Student: What is the target, and where does the binder sit on it?

Tutor: It is an HTH araC/xylS-type domain-containing protein from Solirubrobacterales. The binder, a nanobody, is modelled against a site made mostly of helices, with a few loop residues. Every structure and outcome here reflects how a prediction model sees the interface, and none is a laboratory measurement.

Student: Here is the target sequence: MPAVRQATISQRTALYEDATEVVAREYASDLSLDEVARKIATSRRQLQRIYAEIGNTTFRDQLTQVRMERAAELLNQNGVTVREVANRVGYRQAAQFAKAFRVHHGMSPSEFRRR

And the starting nanobody: QVQLQESGGGLVQAGGSLTLSCAVSGLILSVYGFGWFRQAPGKEREFVAAITKFTGITYYTDSVKGRFTISRDNAKNTVFLQMNSLKPEDTAVYYCAATKDGRSVGISLTDAYDYWGQGTQVTVSS

Folding the sequences together gives this model.
């Protein structure tokens, strides 16, 4: 099969990593694909392509996964309720957080904490 | 062709330190999570440490927490395990592994990992 040139892969990988850093920093906000594209100086269309081709994912899926990773970390801390964790990772409603958490982690936030 | 190659193992006195390196080729580091596992003779391969693909959150088995640090350098295509305050119980073959899933759930399970290195021996003497 024809290979993508190394220089092209490197350039697109760098943009993917820049996008990932923005998401890892700002996941708790109402972050949009357009906002990320603007911050890393690329177009919305190019960024969607980078997510698909380099990351094998979408912006929305990456944001959800980052939020769920941070949520798991927070659930291991004493004194933080499930509702507080949901809010801290960018969910307005604890029920929606719990559903996403179960899809991502295979168990409810309360079950995850008890383990 | 994906290859993971560990290095940096060897013989060390108890209380000593070693840094293991995992040179990775054939994949883009930033789209994978990584783990270190170890296996002593006659025992099952056990989880040591892992780092998630997006946030870089780290996980450690209880017996190494505070002594071992997993890290990665995407520019060098290398994953590291810094091992401090080594004990004879740390003696094992250490394996680097890569996972495309990269999720926190199951990151400690061997089944979550798609690629494995050949291992490097770490021997800690009294």
């Amino acid at each position: 099969m024809p290979a993508v040139r190394q220089a092209t892969i490197s350039q697109r990988t760098a943009l993917y990593e820049d996008a990932t850093e923005v998401v890892a920093r700002e996941y708790a906000s109402d972050l949009s694909l357009d906002e990320v594209a603007r911050k890393i100086a690329t177009s919305r269309r190019q960024l969607q392509r980078i997510y698909a081709e380099i990351g094998n994912t979408t912006f929305r899926d990456q944001l959800t996964q980052v939020r769920m990773e941070r949520a798991a970390e927070l659930l291991n801390q004493n004194g933080v309720t499930v509702r507080e964790v949901a809010n801290r990772v960018g969910y307005r409603q604890a029920a929606q957080f719990a559903k996403a958490f179960r899809v991502h982690h295979g168990m409810s936030p309360s079950e995850f904490r008890r383990r | 062709q994906v290859q993971l190659q560990e290095s940096g193992g060897g013989l060390v006195q108890a209380g000593g330190s070693l840094t293991l390196s995992c040179a990775v080729s054939g994949l883009i580091l930033s789209v994978y999570g990584f783990g270190w596992f170890r296996q002593a003779p006659g025992k099952e391969r056990e989880f040591v440490a892992a780092i998630t693909k997006f946030t870089g959150i780290t996980y450690y088995t209880d017996s190494v927490k505070g002594r071992f640090t997993i890290s990665r350098d995407n520019a060098k295509n290398t994953v590291f395990l810094q091992m401090n305050s080594l004990k004879p119980e740390d003696t094992a073959v250490y394996y680097c592994a890569a996972t495309k899933d990269g999720r926190s759930v199951g990151i400690s399970l061997t089944d979550a990992y798609d690629y494995w290195g050949q291992g490097t021996q770490v021997t800690v003497s009294s």

Numbering runs sequentially along each chain, without an antibody scheme. How does a candidate with p.Phe54Thr in CDR2 fare?

Tutor: Predicted binding is reduced. The binder's Phe54 rests against target Gln62, Gln65 and Val66. Threonine loses Gln65, and the binder's Thr52 and Thr55 lose their hydrogen bonds to target Glu69, which bonds to binder Ser104 instead. A small polar residue here may unsettle the neighbouring loop contacts.

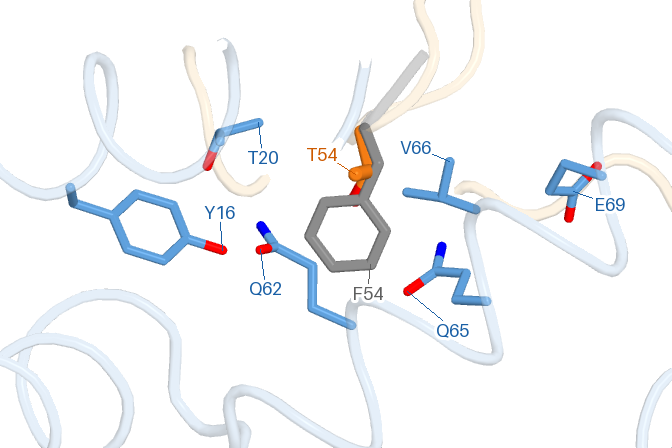
The p.Phe54Thr replacement, with the old side chain gray, the new one orange, and target residues including Gln62, Gln65 and Val66 blue. Each close-up shows one of several predicted models, with close polar atoms joined by dashes; only those that persist from model to model count as bonds in the text.

Student: What about p.Ile28His in CDR1?

Tutor: It scores below the parent sequence, meaning the best design so far. The binder's Ile28 only grazes target Thr13 and Ile54. Histidine settles against Thr13 but leaves Ile54, so its more polar ring may be a poorer match for that partly nonpolar patch.

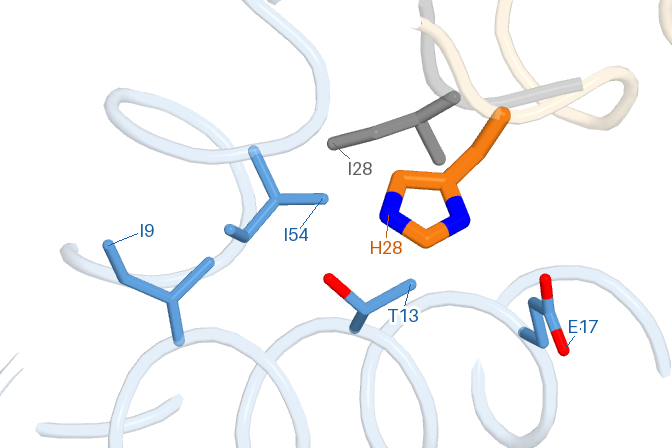
The p.Ile28His replacement with target Ile9, Thr13, Glu17 and Ile54.

Student: And p.Ser104Asp in CDR3?

Tutor: That reduces predicted binding. The binder's serine lightly brushes target Glu69, Ala72 and His105, whereas aspartate hydrogen-bonds to His105 and meets target Phe112. Those added contacts do not explain the decline, though a negative charge near Glu69 could be costly.

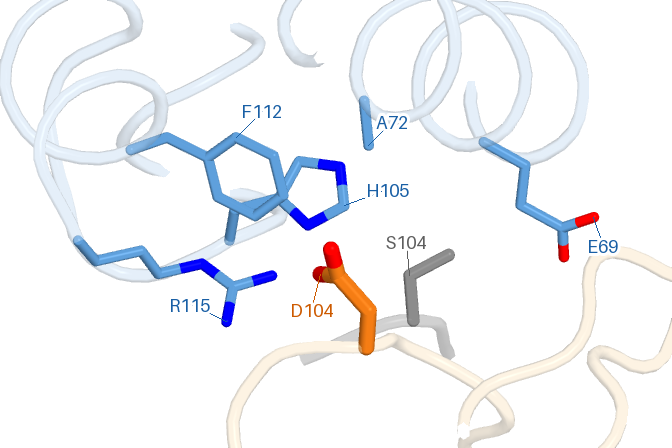
The p.Ser104Asp replacement near target Glu69, His105 and Phe112.

Student: What happens with p.Ile28Phe + p.Phe54Leu, spanning CDR1 and CDR2?

Tutor: The candidate scores far below the parent sequence. The nanobody can no longer be placed reliably on the target, so there are no new contacts to interpret. Both positions stay hydrophobic, which suggests a problem of shape, but neither replacement can be blamed alone.

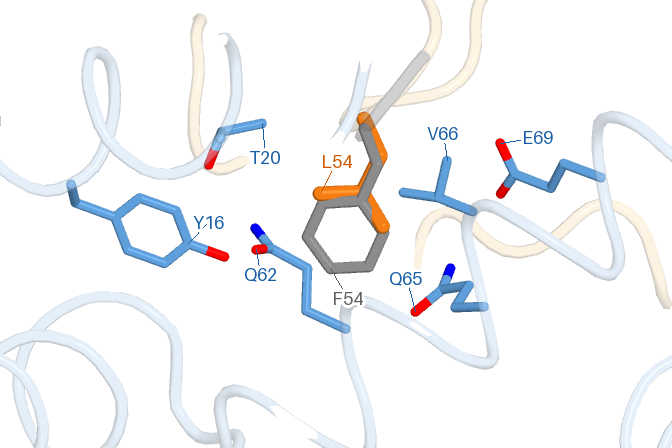
The p.Phe54Leu replacement with target Gln62, Gln65 and Val66.

Student: How does p.Phe54Val compare?

Tutor: Predicted binding is essentially unchanged, and the binder keeps Phe54. Like threonine, valine touches target Gln62 and Val66 and gives up Gln65, but this time the nearby hydrogen bonds to target Glu69 survive. Since valine and threonine are similar in size, nonpolar character seems to matter more here than an aromatic ring.

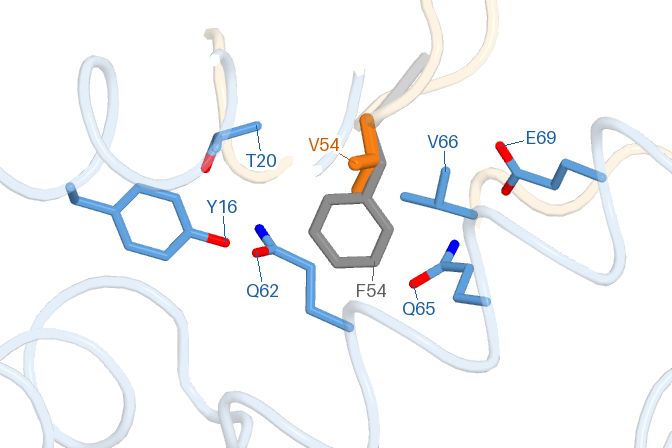
The p.Phe54Val replacement beside target Gln62, Val66 and Glu69.

Student: What comes of p.Ile57Phe + p.Lys100Gln, in CDR2 and CDR3?

Tutor: Predicted binding is improved, and both replacements enter the parent sequence. The binder's Ile57 lies against target Glu69, Arg70 and Glu73; phenylalanine trades Arg70 for Ala72, plausibly because a flat ring fits over that small helix residue. Binder Lys100 has no stable contact, while glutamine just reaches target Ile54, Gly55 and Asn56.

Elsewhere, the binder's Tyr59 leans on target His105, its Ser104 hydrogen-bonds to the same histidine, and its Val105 forms a backbone-to-backbone hydrogen bond with target His104. The credit cannot be divided between the two replacements.

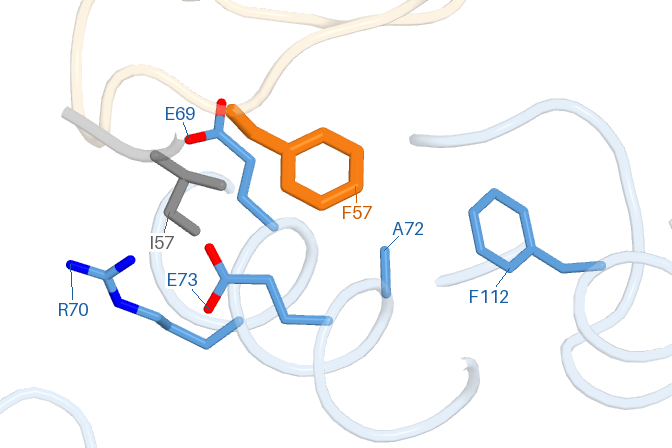
The p.Ile57Phe replacement with target Glu69, Arg70, Ala72 and Glu73.

Student: What does p.Thr55Arg do in CDR2?

Tutor: It greatly reduces predicted binding. The binder's Thr55 nestles among target Val66, Glu69 and Arg70 and hydrogen-bonds to Glu69. Arginine gives this up for a salt bridge with target Glu21, while bringing its positive charge close to Arg70. Binder Tyr59 also loses target His105. One salt bridge apparently cannot repay the lost fit and the likely repulsion.

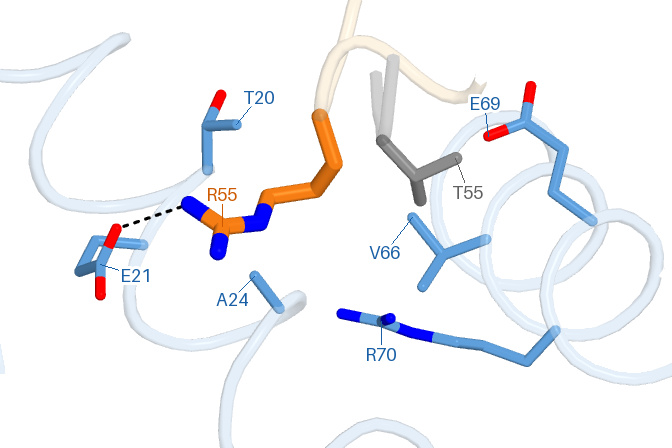
The p.Thr55Arg replacement among target Glu21, Val66, Glu69 and Arg70.

Student: And p.Leu109Pro in CDR3?

Tutor: It scores about level with the parent sequence and is not kept. Neither residue makes a lasting contact with the target. Proline restricts the backbone, but the loop appears to tolerate that here.

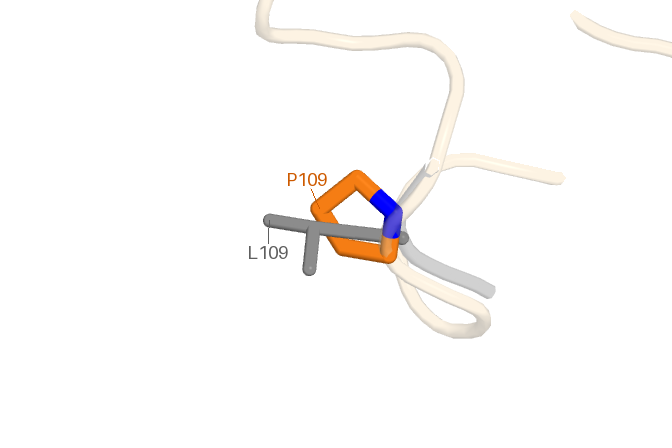
The p.Leu109Pro replacement, with no target residue close enough to draw.

Student: What is the outcome for p.Ser104Gly?

Tutor: Predicted binding is about the same, so serine stays. The binder's Ser104 hydrogen-bonds to target His105 and the backbone of target His104, while glycine merely skims His104. Binder Tyr59 loses His105 too, but binder Gln100 gains contact with target Asn56. That gain may compensate, or the serine's bonds may be worth little over bonds to water.

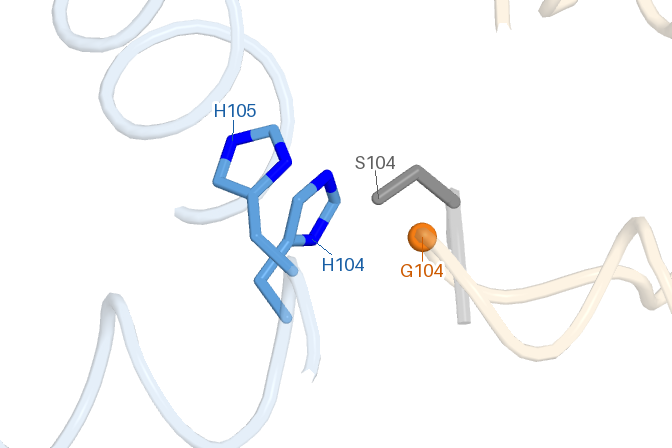
The p.Ser104Gly replacement beside target His104 and His105.

Student: What about p.Thr55Trp + p.Gly56Tyr, side by side in CDR2?

Tutor: Predicted binding is sharply reduced. No trustworthy arrangement of the complex emerges, so the new side chains have no contacts to read. In the parent sequence, binder Thr55 fits against target Val66, Glu69 and Arg70, while binder Gly56 has no consistent partner. Tryptophan may be too bulky for the threonine's place, and the loop may need glycine's flexibility, but the two effects cannot be separated.

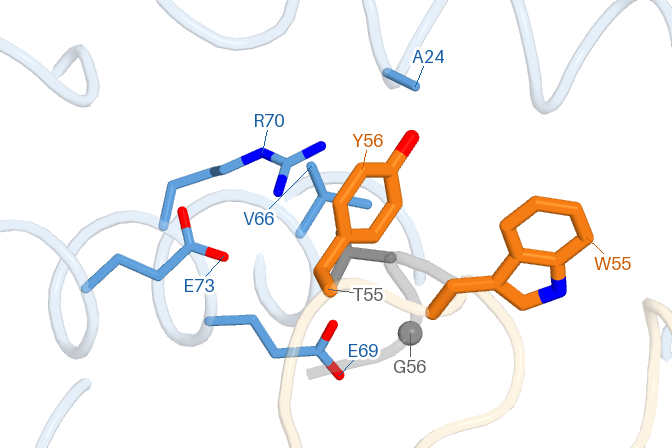
The p.Thr55Trp + p.Gly56Tyr candidate laid onto the parent sequence's pose, with target Ala24, Val66, Glu69, Arg70 and Glu73.

Student: How does p.Lys53Arg in CDR2 turn out?

Tutor: This candidate scores above the parent sequence and takes its place. The binder's lysine hardly reaches target Gly55, whereas arginine hydrogen-bonds to that loop residue's backbone. Binder Ser104 also settles against target His105. The charge is the same, so the benefit probably comes from arginine's longer reach and broader array of hydrogen-bond donors.

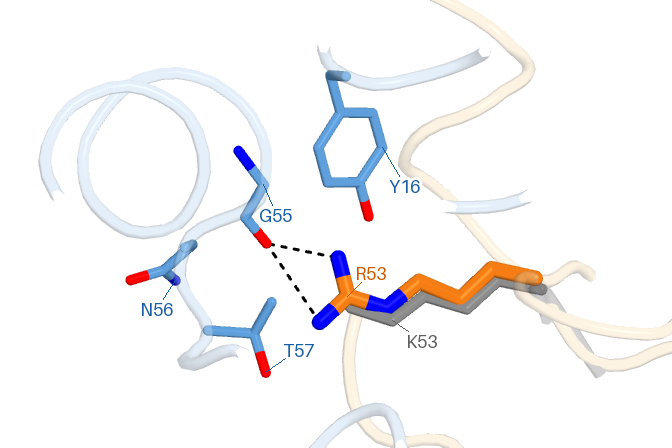
The p.Lys53Arg replacement with target Tyr16, Gly55, Asn56 and Thr57.

Student: And p.Ser30Thr + p.Phe57Trp, in CDR1 and CDR2?

Tutor: Together they score far below the parent sequence. The binder's Ser30 touches target Glu17 and hydrogen-bonds to it; threonine keeps the touch but loses the bond, despite having its own hydroxyl. Binder Phe57 covers target Glu69, Ala72 and Glu73, whereas tryptophan retains only Glu73.

Binder Ser104 also stops resting against target His105. A like-charge encounter between binder Lys65 and target Arg115 disappears, which ought to help but apparently falls short. Either replacement, or both, could drive the decline.

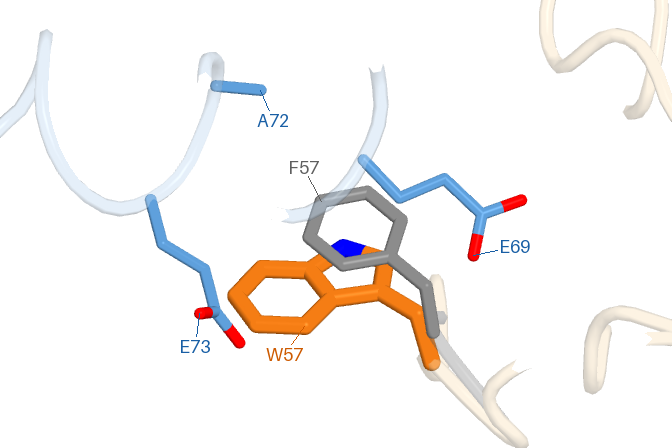
The p.Phe57Trp replacement with target Glu69, Ala72 and Glu73.

Student: What happens with p.Val31Ala in CDR1?

Tutor: Predicted binding is improved, and alanine joins the parent sequence. The binder's valine contacts target Tyr16 and Ile54, while alanine keeps only Ile54. Meanwhile, binder Ile28 closes onto target Ile54, binder Gln100 hydrogen-bonds to the backbone of target Gly55, and binder Ser104 bonds to the backbone of target His104. A smaller side chain may let the surrounding loops seat more closely, giving up a local contact for a better overall fit.

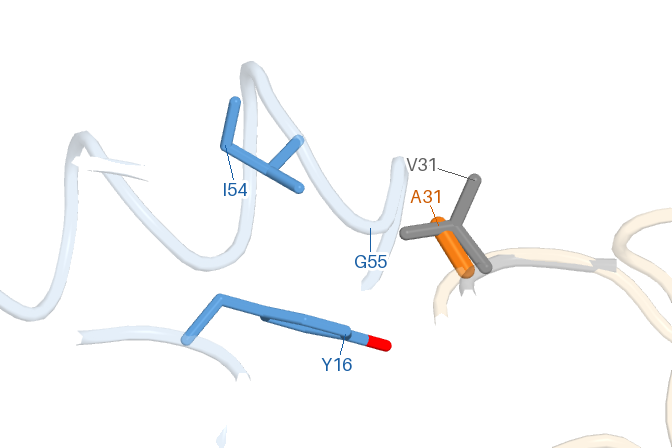
The p.Val31Ala replacement beside target Tyr16, Ile54 and Gly55.

Student: How does p.Phe57Trp fare on its own?

Tutor: It scores below the parent sequence. Both rings lie against target Glu69, Ala72 and Glu73, so the contacts offer no explanation, although the larger ring may fit less comfortably. The decline is milder than when it is paired with p.Ser30Thr. That hints at a cost from the threonine too, but the parent sequence differs between the two comparisons.

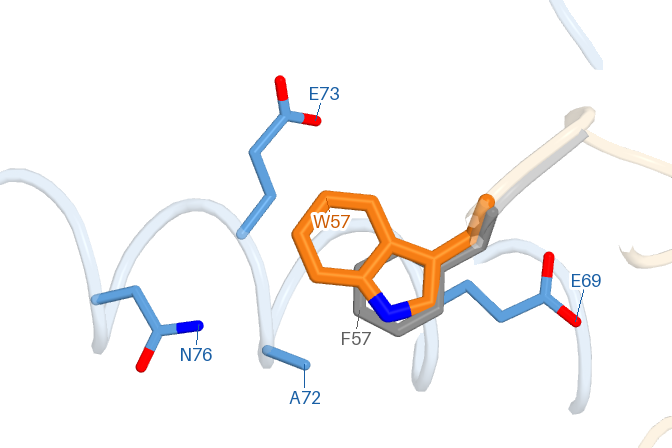
The p.Phe57Trp replacement near target Glu69, Ala72, Glu73 and Asn76.

Student: What does p.Arg103Leu do in CDR3?

Tutor: With leucine there, predicted binding is reduced. The binder's Arg103 rests on target His104, while leucine only brushes target Val103 and His104. Binder Ser104 shifts its hydrogen bond from that histidine's backbone to its side chain, and binder Val105 picks up target Gly106. Arginine's long chain and flat end probably cover the histidine better than a short, branched side chain can.

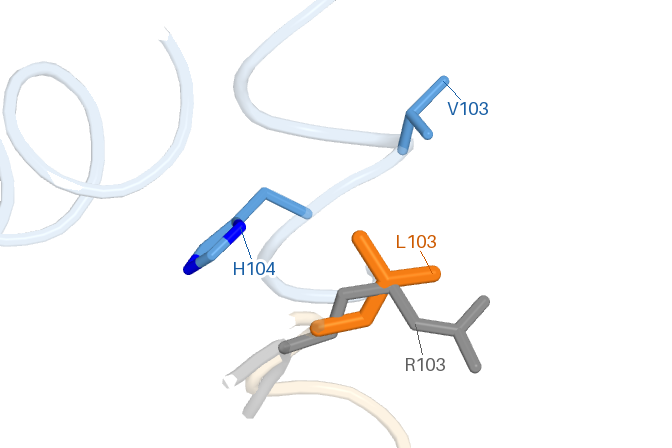
The p.Arg103Leu replacement with target Val103 and His104.

Student: And p.Phe57Asp in CDR2?

Tutor: Predicted binding is reduced, and phenylalanine stays. Aspartate still touches target Glu69 and forms a salt bridge with target Arg70, but it gives up the ring's fit over Ala72 and Glu73 and puts a negative charge near both glutamates. Binder Thr52 loses its hold on Glu69, and binder Ala31 leaves target Ile54.

There are gains as well: binder Phe54 meets target Thr57, binder Tyr59 hydrogen-bonds to target Glu69, and binder Gln100 meets target Asn56. Repulsion and the lost contacts seem to outweigh them.

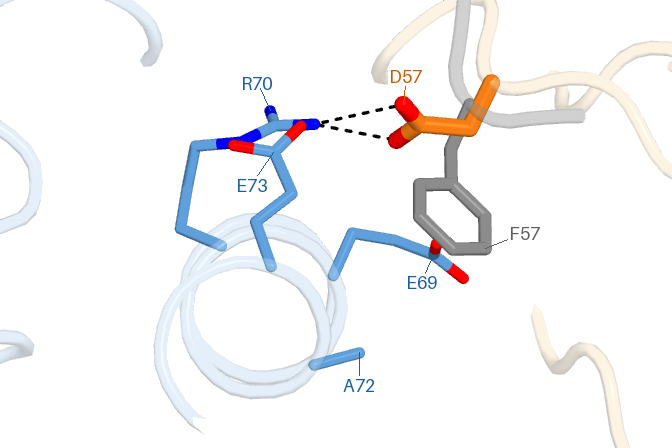
The p.Phe57Asp replacement among target Glu69, Arg70, Ala72 and Glu73.

Student: Which design comes out best overall?

Tutor: The one carrying p.Val31Ala + p.Lys53Arg + p.Ile57Phe + p.Lys100Gln. It scores far above the starting nanobody, and its interface is predicted with confidence.

Its sequence is: QVQLQESGGGLVQAGGSLTLSCAVSGLILSAYGFGWFRQAPGKEREFVAAITRFTGFTYYTDSVKGRFTISRDNAKNTVFLQMNSLKPEDTAVYYCAATQDGRSVGISLTDAYDYWGQGTQVTVSS

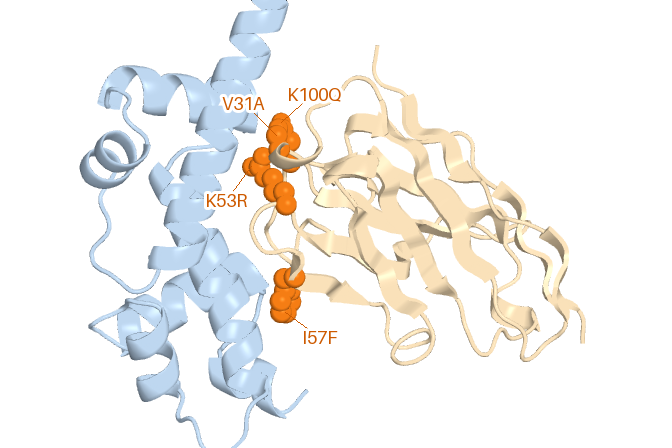
The whole final complex, with the target pale blue, the binder pale orange, and the side chains that differ from the start as orange spheres.

Student: So what does this target want from a binder?

Tutor: The predictions favor a CDR2 that fits closely along the target helix around Glu69. The binder's Thr52 and Thr55 offer small hydroxyl side chains to that glutamate. Binder position 54 suits a nonpolar residue, phenylalanine or valine, against target Gln62 and Val66, and position 57 suits phenylalanine over target Ala72.

Around that core, they favor hydrogen-bond donors, binder Arg53 and Gln100, that reach the backbone of target Gly55, with Gln100 also bonding to target Asn56. In CDR1, nonpolar Ile28 and small Ala31 share target Ile54, while Ser30 bonds to target Glu17. In CDR3, long Arg103, small Ser104 and nonpolar Val105 cover target His104 and His105, though glycine does about as well as the serine.

The predictions argue against acidic residues at binder positions 57 and 104, tryptophan at 57, arginine at 55, threonine at 54, histidine at 28, leucine at 103, and bulky aromatics together at 55 and 56. They also suggest caution with any new salt bridge that brings a like charge close or sacrifices a snug fit.